Mutations in a minibinder against a YdhG-like protein

The target was a YdhG-like domain-containing protein from Actinomycetes.

Target sequence: MVAPESIDAYIAACADPEVAKRLQRIRETIAAEVPDPEEKIRYGMPAIMLGGRYALHFAAWKKHIGLYPVPTLPAVLEPEVAPFRREKDSVVFPHREPIPYELIGRIAAGVVAQRRAAGN

Starting binder sequence: SEPKVRPSEEQRERMIERMKEVGGQQAFLFENPEEEYTVDELKFPARIIAVHFKHMGVDTEESKRELREFFGEALERAGDDPEEREEFLDKYFN

This is the structural model for those sequences.
């Protein structure tokens, strides 16, 4: 199979229609928090560009959807994100669990705000 | 300008086969032959791959050795500092 060159193609190649719906909604949720979002495939993953070279990436794996990179977030939000963190800056959402879309939106908004504060 | 590297065709084909082992959705870092990467652009997906191989229980000695060889060669060609390169590889693929 040739690697998808767009998020549309990535989602269309998804064999499980429930995972495809989750990917589409995550895509929409993140994009809603980003000013003038640009979509790409980077590292073989859907990416929503946050400005310059920085992006939020998400991908479906056998057992979960991952979101990367999610830096340390403000103390008000971090406790809600912590249960989903794996390793340094990976956040994962198991296929067998509901996806917390409202939390994903707040993660995206938090990352965008951190990028703006850092002068990016 | 910042050094960049393109993985070999053989390396890409081998890694594509390994990525298939991790399940039904793909992160096809290795599918685009025109893509070139800096050190940081290699370390980011390397971390993601390592995390997911470990999480899924497919971080066998063989797969770790192959990933270490792939990223080690790519990082060296991209100009990574030898000490930082070995520390990174030990952390994720040892």
């Amino acid at each position: 199979m040739v690697a998808p060159e767009s998020i549309d193609a990535y989602i269309a190649a998804c064999a499980d229609p429930e995972v495809a719906k989750r990917l589409q909604r995550i895509r929409e949720t993140i994009a809603a928090e980003v000013p003038d979002p640009e979509e790409k495939i980077r590292y073989g993953m859907p990416a929503i560009m946050l400005g310059g070279r920085y992006a939020l990436h998400f991908a479906a794996w056998k057992k979960h959807i991952g979101l990367y990179p999610v830096p340390t977030l403000p103390a008000v939000l971090e406790p809600e994100v912590a249960p989903f963190r794996r390793e340094k800056d990976s956040v994962v959402f198991p296929h067998r669990e509901p996806i917390p879309y409202e939390l994903i939106g707040r993660i995206a908004a938090g990352v965008v705000a951190q990028r703006r504060a850092a002068g990016n | 300008s910042e050094p960049k590297v393109r993985p070999s065709e053989e390396q890409r084909e081998r890694m594509i086969e390994r990525m298939k082992e991790v399940g039904g959705q793909q992160a096809f870092l290795f599918e685009n032959p025109e893509e070139e990467y800096t050190v940081d652009e290699l370390k980011f997906p390397a971390r993601i791959i390592a995390v997911h191989f470990k999480h899924m229980g497919v971080d066998t000695e063989e797969s770790k050795r192959e990933l270490r060889e792939f990223f080690g060669e790519a990082l060296e060609r991209a100009g990574d500092d030898p000490e930082e390169r070995e520390e990174f590889l030990d952390k994720y693929f040892n």

All complexes described here were modelled, so structures and outcomes alike are predictions rather than measurements.

The first step, V51R in the binder's third helix, was predicted to be strongly damaging. Val51 had rested against target Glu87, whereas the arginine variant could not be placed reliably. A nearby acid might seem to invite arginine, but target Arg86 and Lys88 flank it, so both length and charge may have been unwelcome. The starting design remained the parent, meaning the best design so far.

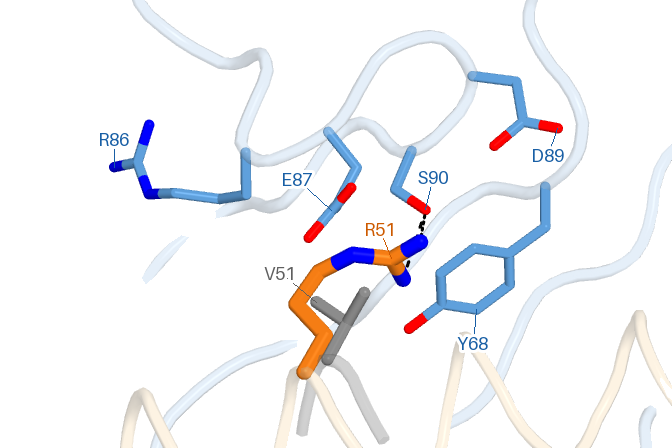
V51R near target Arg86, Glu87 and Asp89, with the old side chain gray, the new one orange and target residues blue. In every panel, a dashed line is a polar contact in that particular model; the discussion ignores those that don't recur across predictions.

Q25L, in the loop before the binder's second helix, ranked worse and was dropped. Gln25 had touched target Cys14 and Ala60. The leucine variant had no dependable pose, leaving only the inference that this site preferred a polar amide to a branched hydrocarbon.

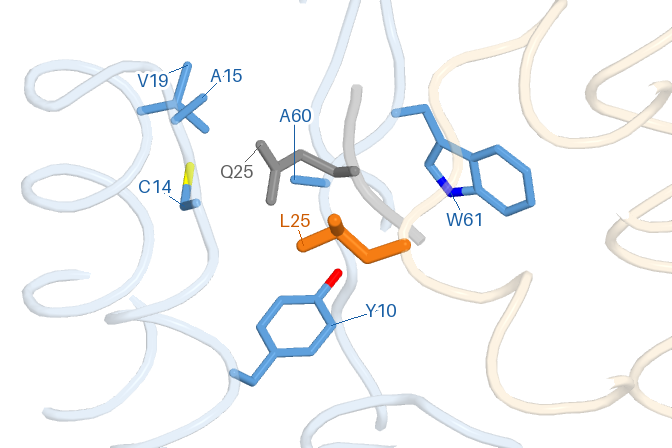
Q25L beside target Tyr10, Cys14, Ala60 and Trp61.

P45L, in the third helix, was predicted to stabilize the complex greatly and became the new parent. Both residues packed against target Tyr43. Binder Glu41 gained a hydrogen bond to that tyrosine and binder Val51 reached target Arg86, although binder His52 lost its hold on target His64. Leucine probably covered the aromatic ring better, and it also supplied the backbone NH that proline cannot offer a helix.

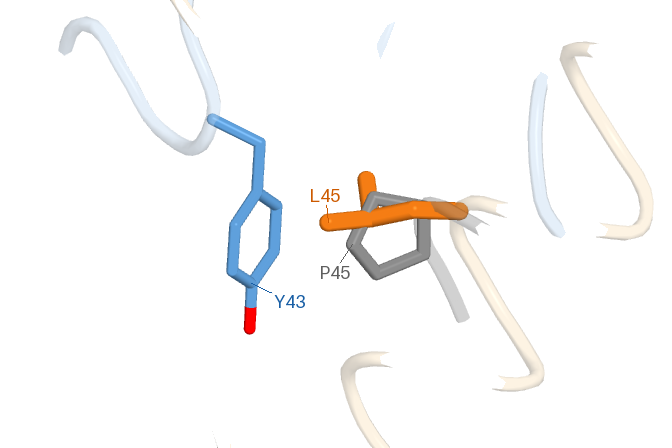
P45L next to target Tyr43.

At the same position, L45S ranked far worse, so Leu45 stayed. The leucine had leaned on target Tyr43, but with serine no trustworthy arrangement emerged. Since serine also has a backbone NH, removing proline was apparently not enough, and the site seemed to need nonpolar surface.

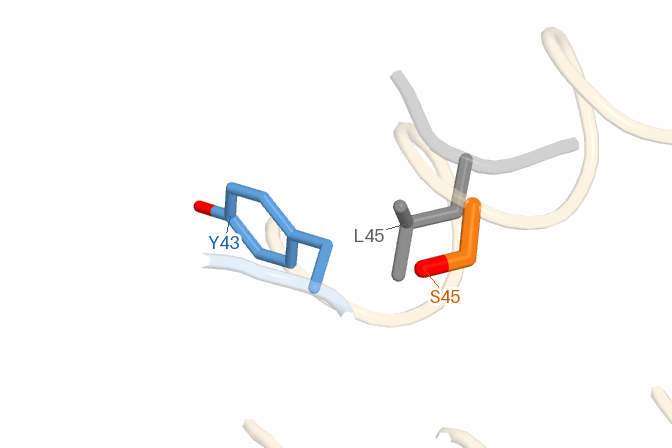
L45S alongside target Tyr43.

Q26M, in the second helix, was predicted to be deleterious and was not kept. Gln26 had hydrogen-bonded to target Tyr10 and the backbone of target Ala60, while touching the adjacent Ala59 and Trp61. Methionine retained only the Trp61 contact. Some packing appeared elsewhere, but binder Met19 and Val22 left target Trp61, and Val22 lost its backbone hydrogen bond with target Lys62. Methionine seemed to take up similar room without providing the polar bonds.

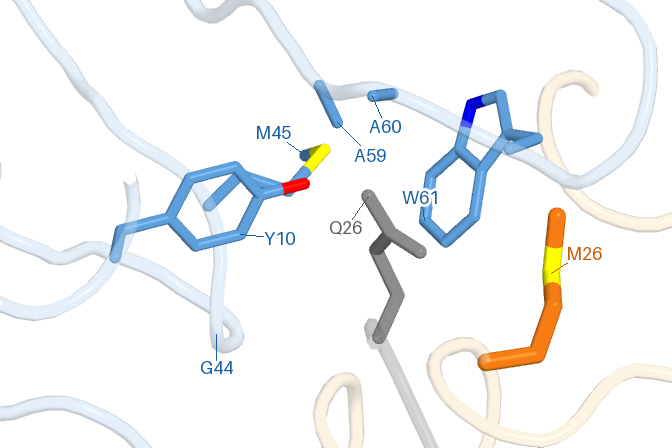
Q26M among target Tyr10, Ala59, Ala60 and Trp61.

The next step, Q25V, was predicted to destabilize the complex severely. In the parent, the loop residue Gln25 lay against target Tyr10, while the variant's placement was uncertain. Valine branches close to the backbone and may have strained the loop, besides lacking an amide as leucine did. Gln25 was retained.

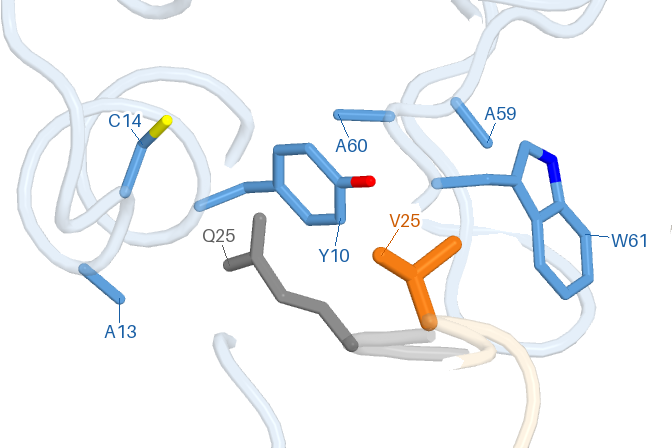
Q25V, overlaid on the parent's pose, near target Tyr10, Cys14 and Ala60.

F44N, in the third helix, ranked far below the parent and was discarded. Phe44 had nestled among target Tyr43, His57, Tyr68 and Pro69, a patch made of rings. The variant gave no reliable structure, but a small polar amide would be a poor substitute for a broad hydrophobic face there.

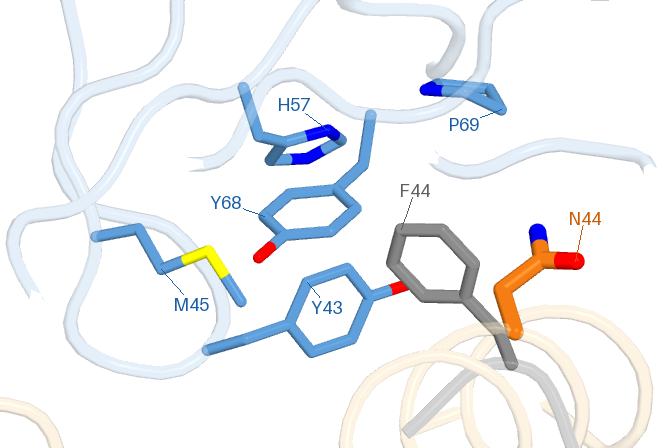
F44N with target Tyr43, His57, Tyr68 and Pro69.

Q26G was predicted to be advantageous and was carried forward. Glycine gave up the glutamine's hydrogen bonds and only grazed target Ala60 and Trp61. Its binder neighbours gained instead: Gln25 made a backbone hydrogen bond with target Ala60, Phe28 met target Tyr10, and Leu29 met target Met45, though the third helix shed some packing. Perhaps a long side chain at position 26 held this segment away from the target, a cost that glutamine partly repaid with hydrogen bonds and methionine did not.

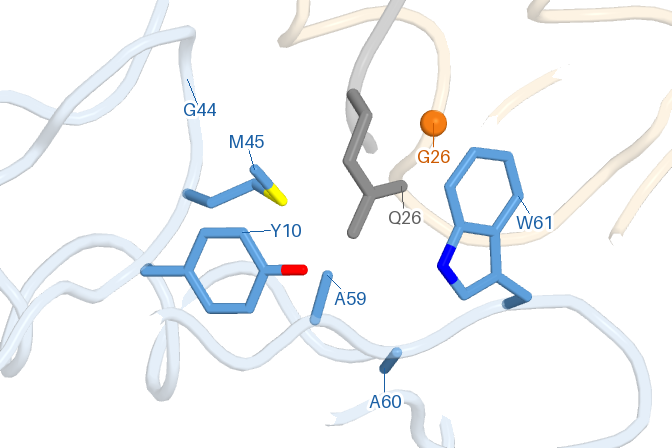
Q26G in the vicinity of target Tyr10, Met45, Ala60 and Trp61.

E31A, further along the second helix, ranked better and joined the parent. Glu31 had touched target Ala3, and alanine touched target Met1 as well. Binder Glu35 gained a hydrogen bond to the backbone of target Tyr43, while binder Phe28 parted from target Ala3. A small, uncharged side chain plausibly suited the nonpolar residues at the start of the target chain.

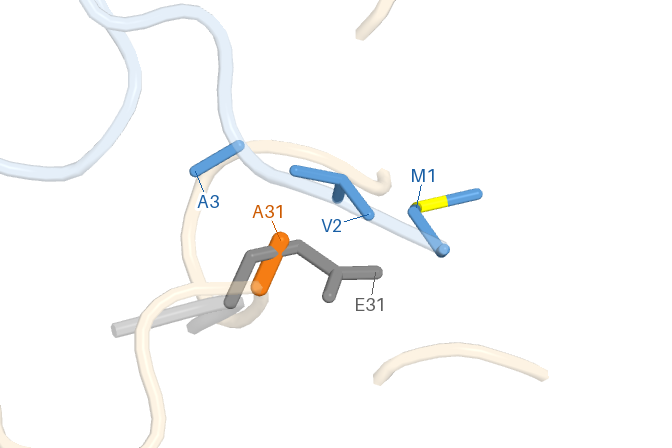
E31A beside target Met1, Val2 and Ala3.

L29S, in the same helix, was predicted to be damaging. Leu29 had packed against target Met45 and Trp61, whereas serine merely brushed target Tyr43, Gly44 and Trp61. Binder His52 regained target His64, and binder His55 lost its packing against target Arg86. Uncovering the hydrophobic patch was the likely cost, and leucine was kept.

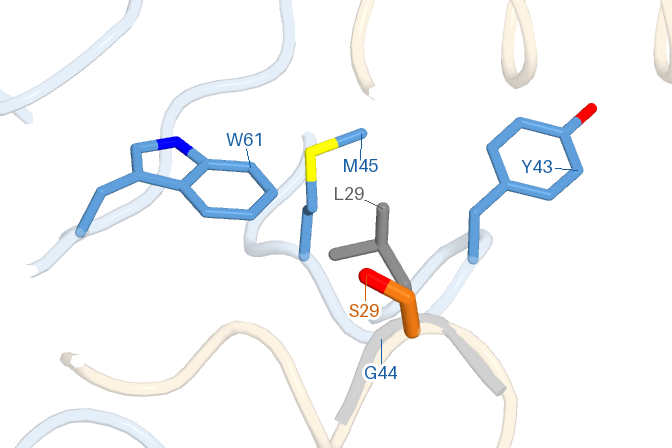
L29S facing target Tyr43, Gly44, Met45 and Trp61.

H55V, in the third helix, was predicted to be beneficial and was adopted. His55 had packed against target Arg86 and hydrogen-bonded to it, while valine sat against target His64 instead. Surface hydrogen bonds compete with water and often contribute little, which may explain why a compact nonpolar contact served better.

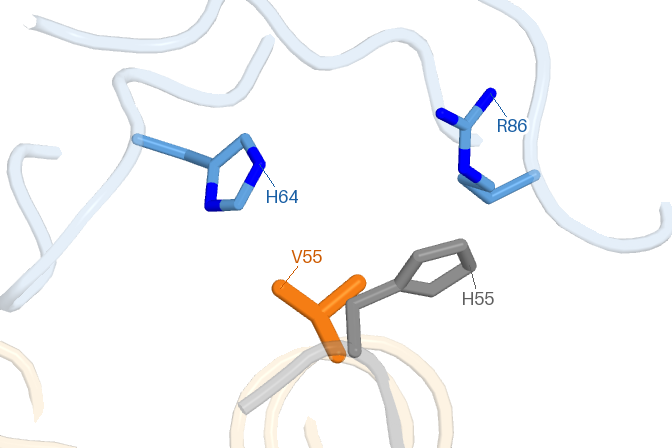
H55V with target His64 and Arg86.

Q25W ranked much worse and was rejected. In this parent, Gln25 packed against target Tyr10 and Cys14 and hydrogen-bonded to their backbones. Tryptophan preserved only the main-chain bond with target Ala60. Binder Phe28 also left target Ala13, and binder Glu41 lost its salt bridge to target Arg53. Together with the leucine and valine results, this suggested that glutamine's slender shape and amide mattered more than hydrophobic area.

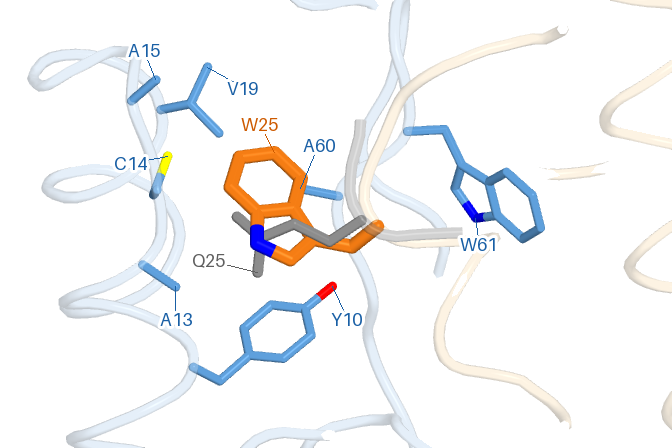
Q25W near target Tyr10, Ala13, Cys14 and Ala60.

Y92H, in the fifth helix, was predicted to be roughly neutral, and the parent was left unchanged. Tyr92 had touched target Glu87, while histidine made no lasting contact. The bond from binder Glu35 to the backbone of target Tyr43 also disappeared, so neither interaction seemed to carry much weight.

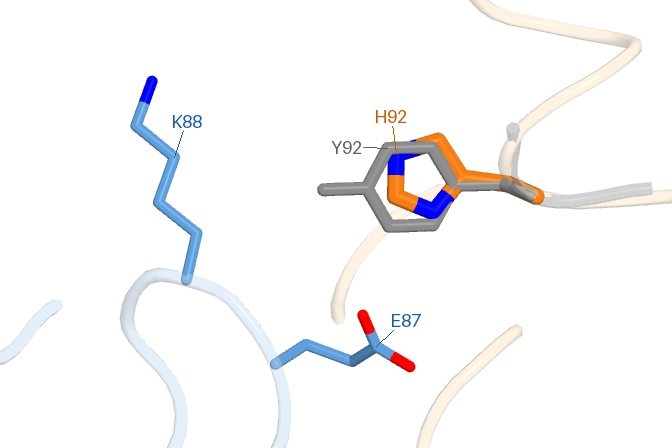
Y92H near target Glu87 and Lys88.

V51N was predicted to destabilize the complex and was set aside. Val51 now lay against target Arg86, Glu87 and Ser90, and asparagine lost the Ser90 contact. Although these neighbours are polar, their side chains have carbon stretches, which valine apparently fitted better than either asparagine or arginine.

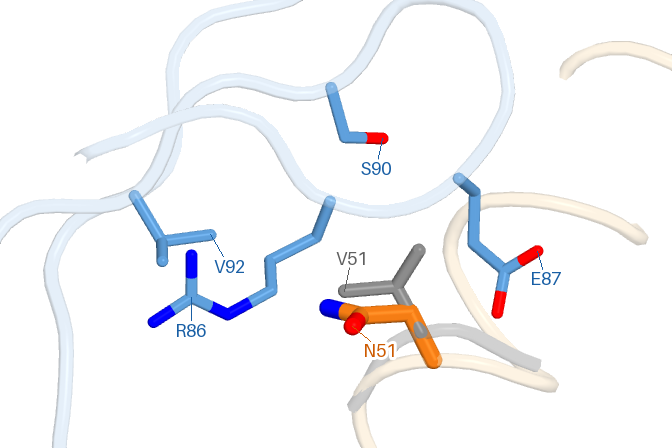
V51N among target Arg86, Glu87, Ser90 and Val92.

F44T was predicted to be highly deleterious, so Phe44 remained. Threonine made no persistent contact where phenylalanine had reached target Tyr43, His57, Tyr68 and Pro69, and binder Glu41 lost its hydrogen bond to target Tyr43. Like asparagine, threonine was probably too small and polar for this patch.

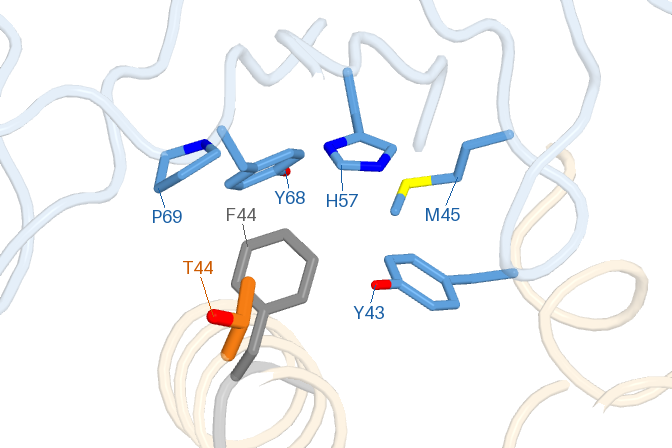
F44T facing target Tyr43, His57, Tyr68 and Pro69.

I48M, one helical turn further on, ranked worse and was not taken up. Methionine kept isoleucine's contacts with target Trp61 and Tyr68 and added target Met45, while binder Ala27 lost touch with target Met1. These contacts did not clearly explain the result, though ordering a more flexible side chain may have carried a cost.

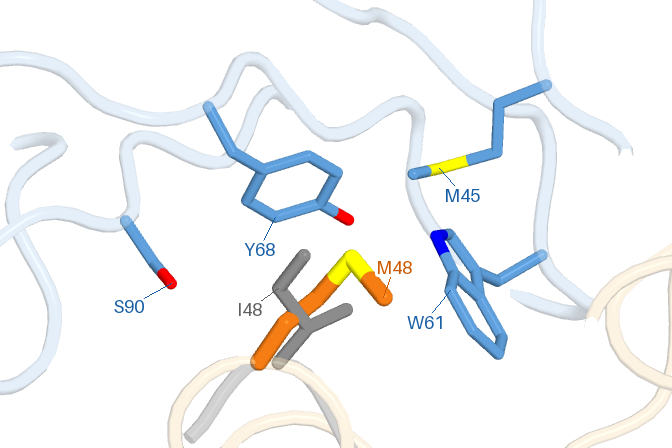
I48M beside target Met45, Trp61 and Tyr68.

G23E, in the loop after the first helix, was predicted to be severely damaging and was dropped. Gly23 had only skimmed target Ala60, Trp61 and Lys62. Glutamate formed a salt bridge with that lysine, and some packing appeared elsewhere, but binder Val22 lost both its contact with target Trp61 and its backbone bond with target Lys62. Glycine may have allowed a loop shape worth more than the new charge pair.

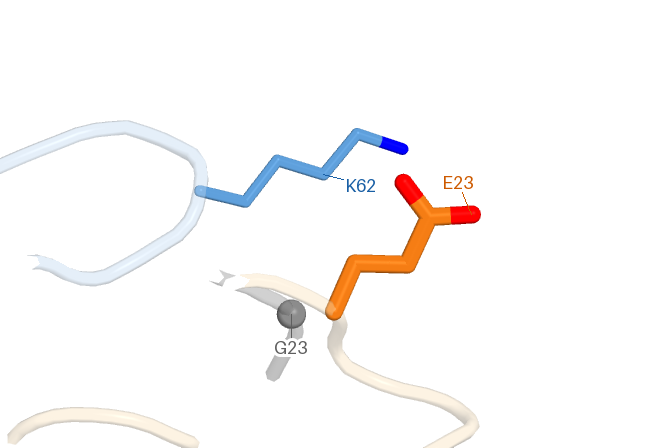
G23E next to target Lys62.

The best design overall carried P45L+Q26G+E31A+H55V. It ranked far better than the start, and its interface was modelled with confidence.

Final binder sequence: SEPKVRPSEEQRERMIERMKEVGGQGAFLFANPEEEYTVDELKFLARIIAVHFKVMGVDTEESKRELREFFGEALERAGDDPEEREEFLDKYFN

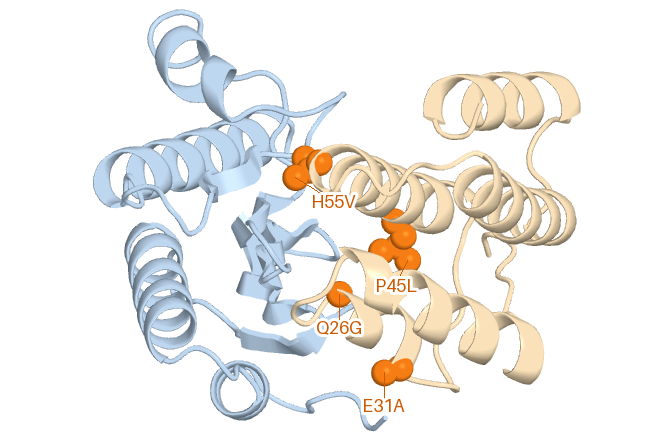
The final complex, with the target pale blue, the binder pale orange and the side chains that differ from the start as orange spheres.

Against this target, the predictions favored hydrophobic cover for its aromatic residues: phenylalanine at binder position 44 against Tyr43, His57 and Tyr68, leucine at 45 against Tyr43, isoleucine at 48 against Trp61 and Tyr68, and leucine at 29 against Trp61 and the nearby Met45. Compact nonpolar residues were preferred around this core, with valine at 51 and 55 and alanine at 31. Binder Glu41, Arg47 and His52 supplied modelled salt bridges or hydrogen bonds, but were never varied.

Near target Ala60 to Lys62, the predictions favored a close backbone approach, with glycine at binder positions 23 and 26 and a glutamine at 25 bonding to the backbones of target Tyr10 and Cys14. They argued against small polar residues at 29, 44 and 45, proline at 45, hydrophobic replacements at 25, methionine at 48, arginine or asparagine at 51, and long side chains at 23 or 26, even one that offered a salt bridge.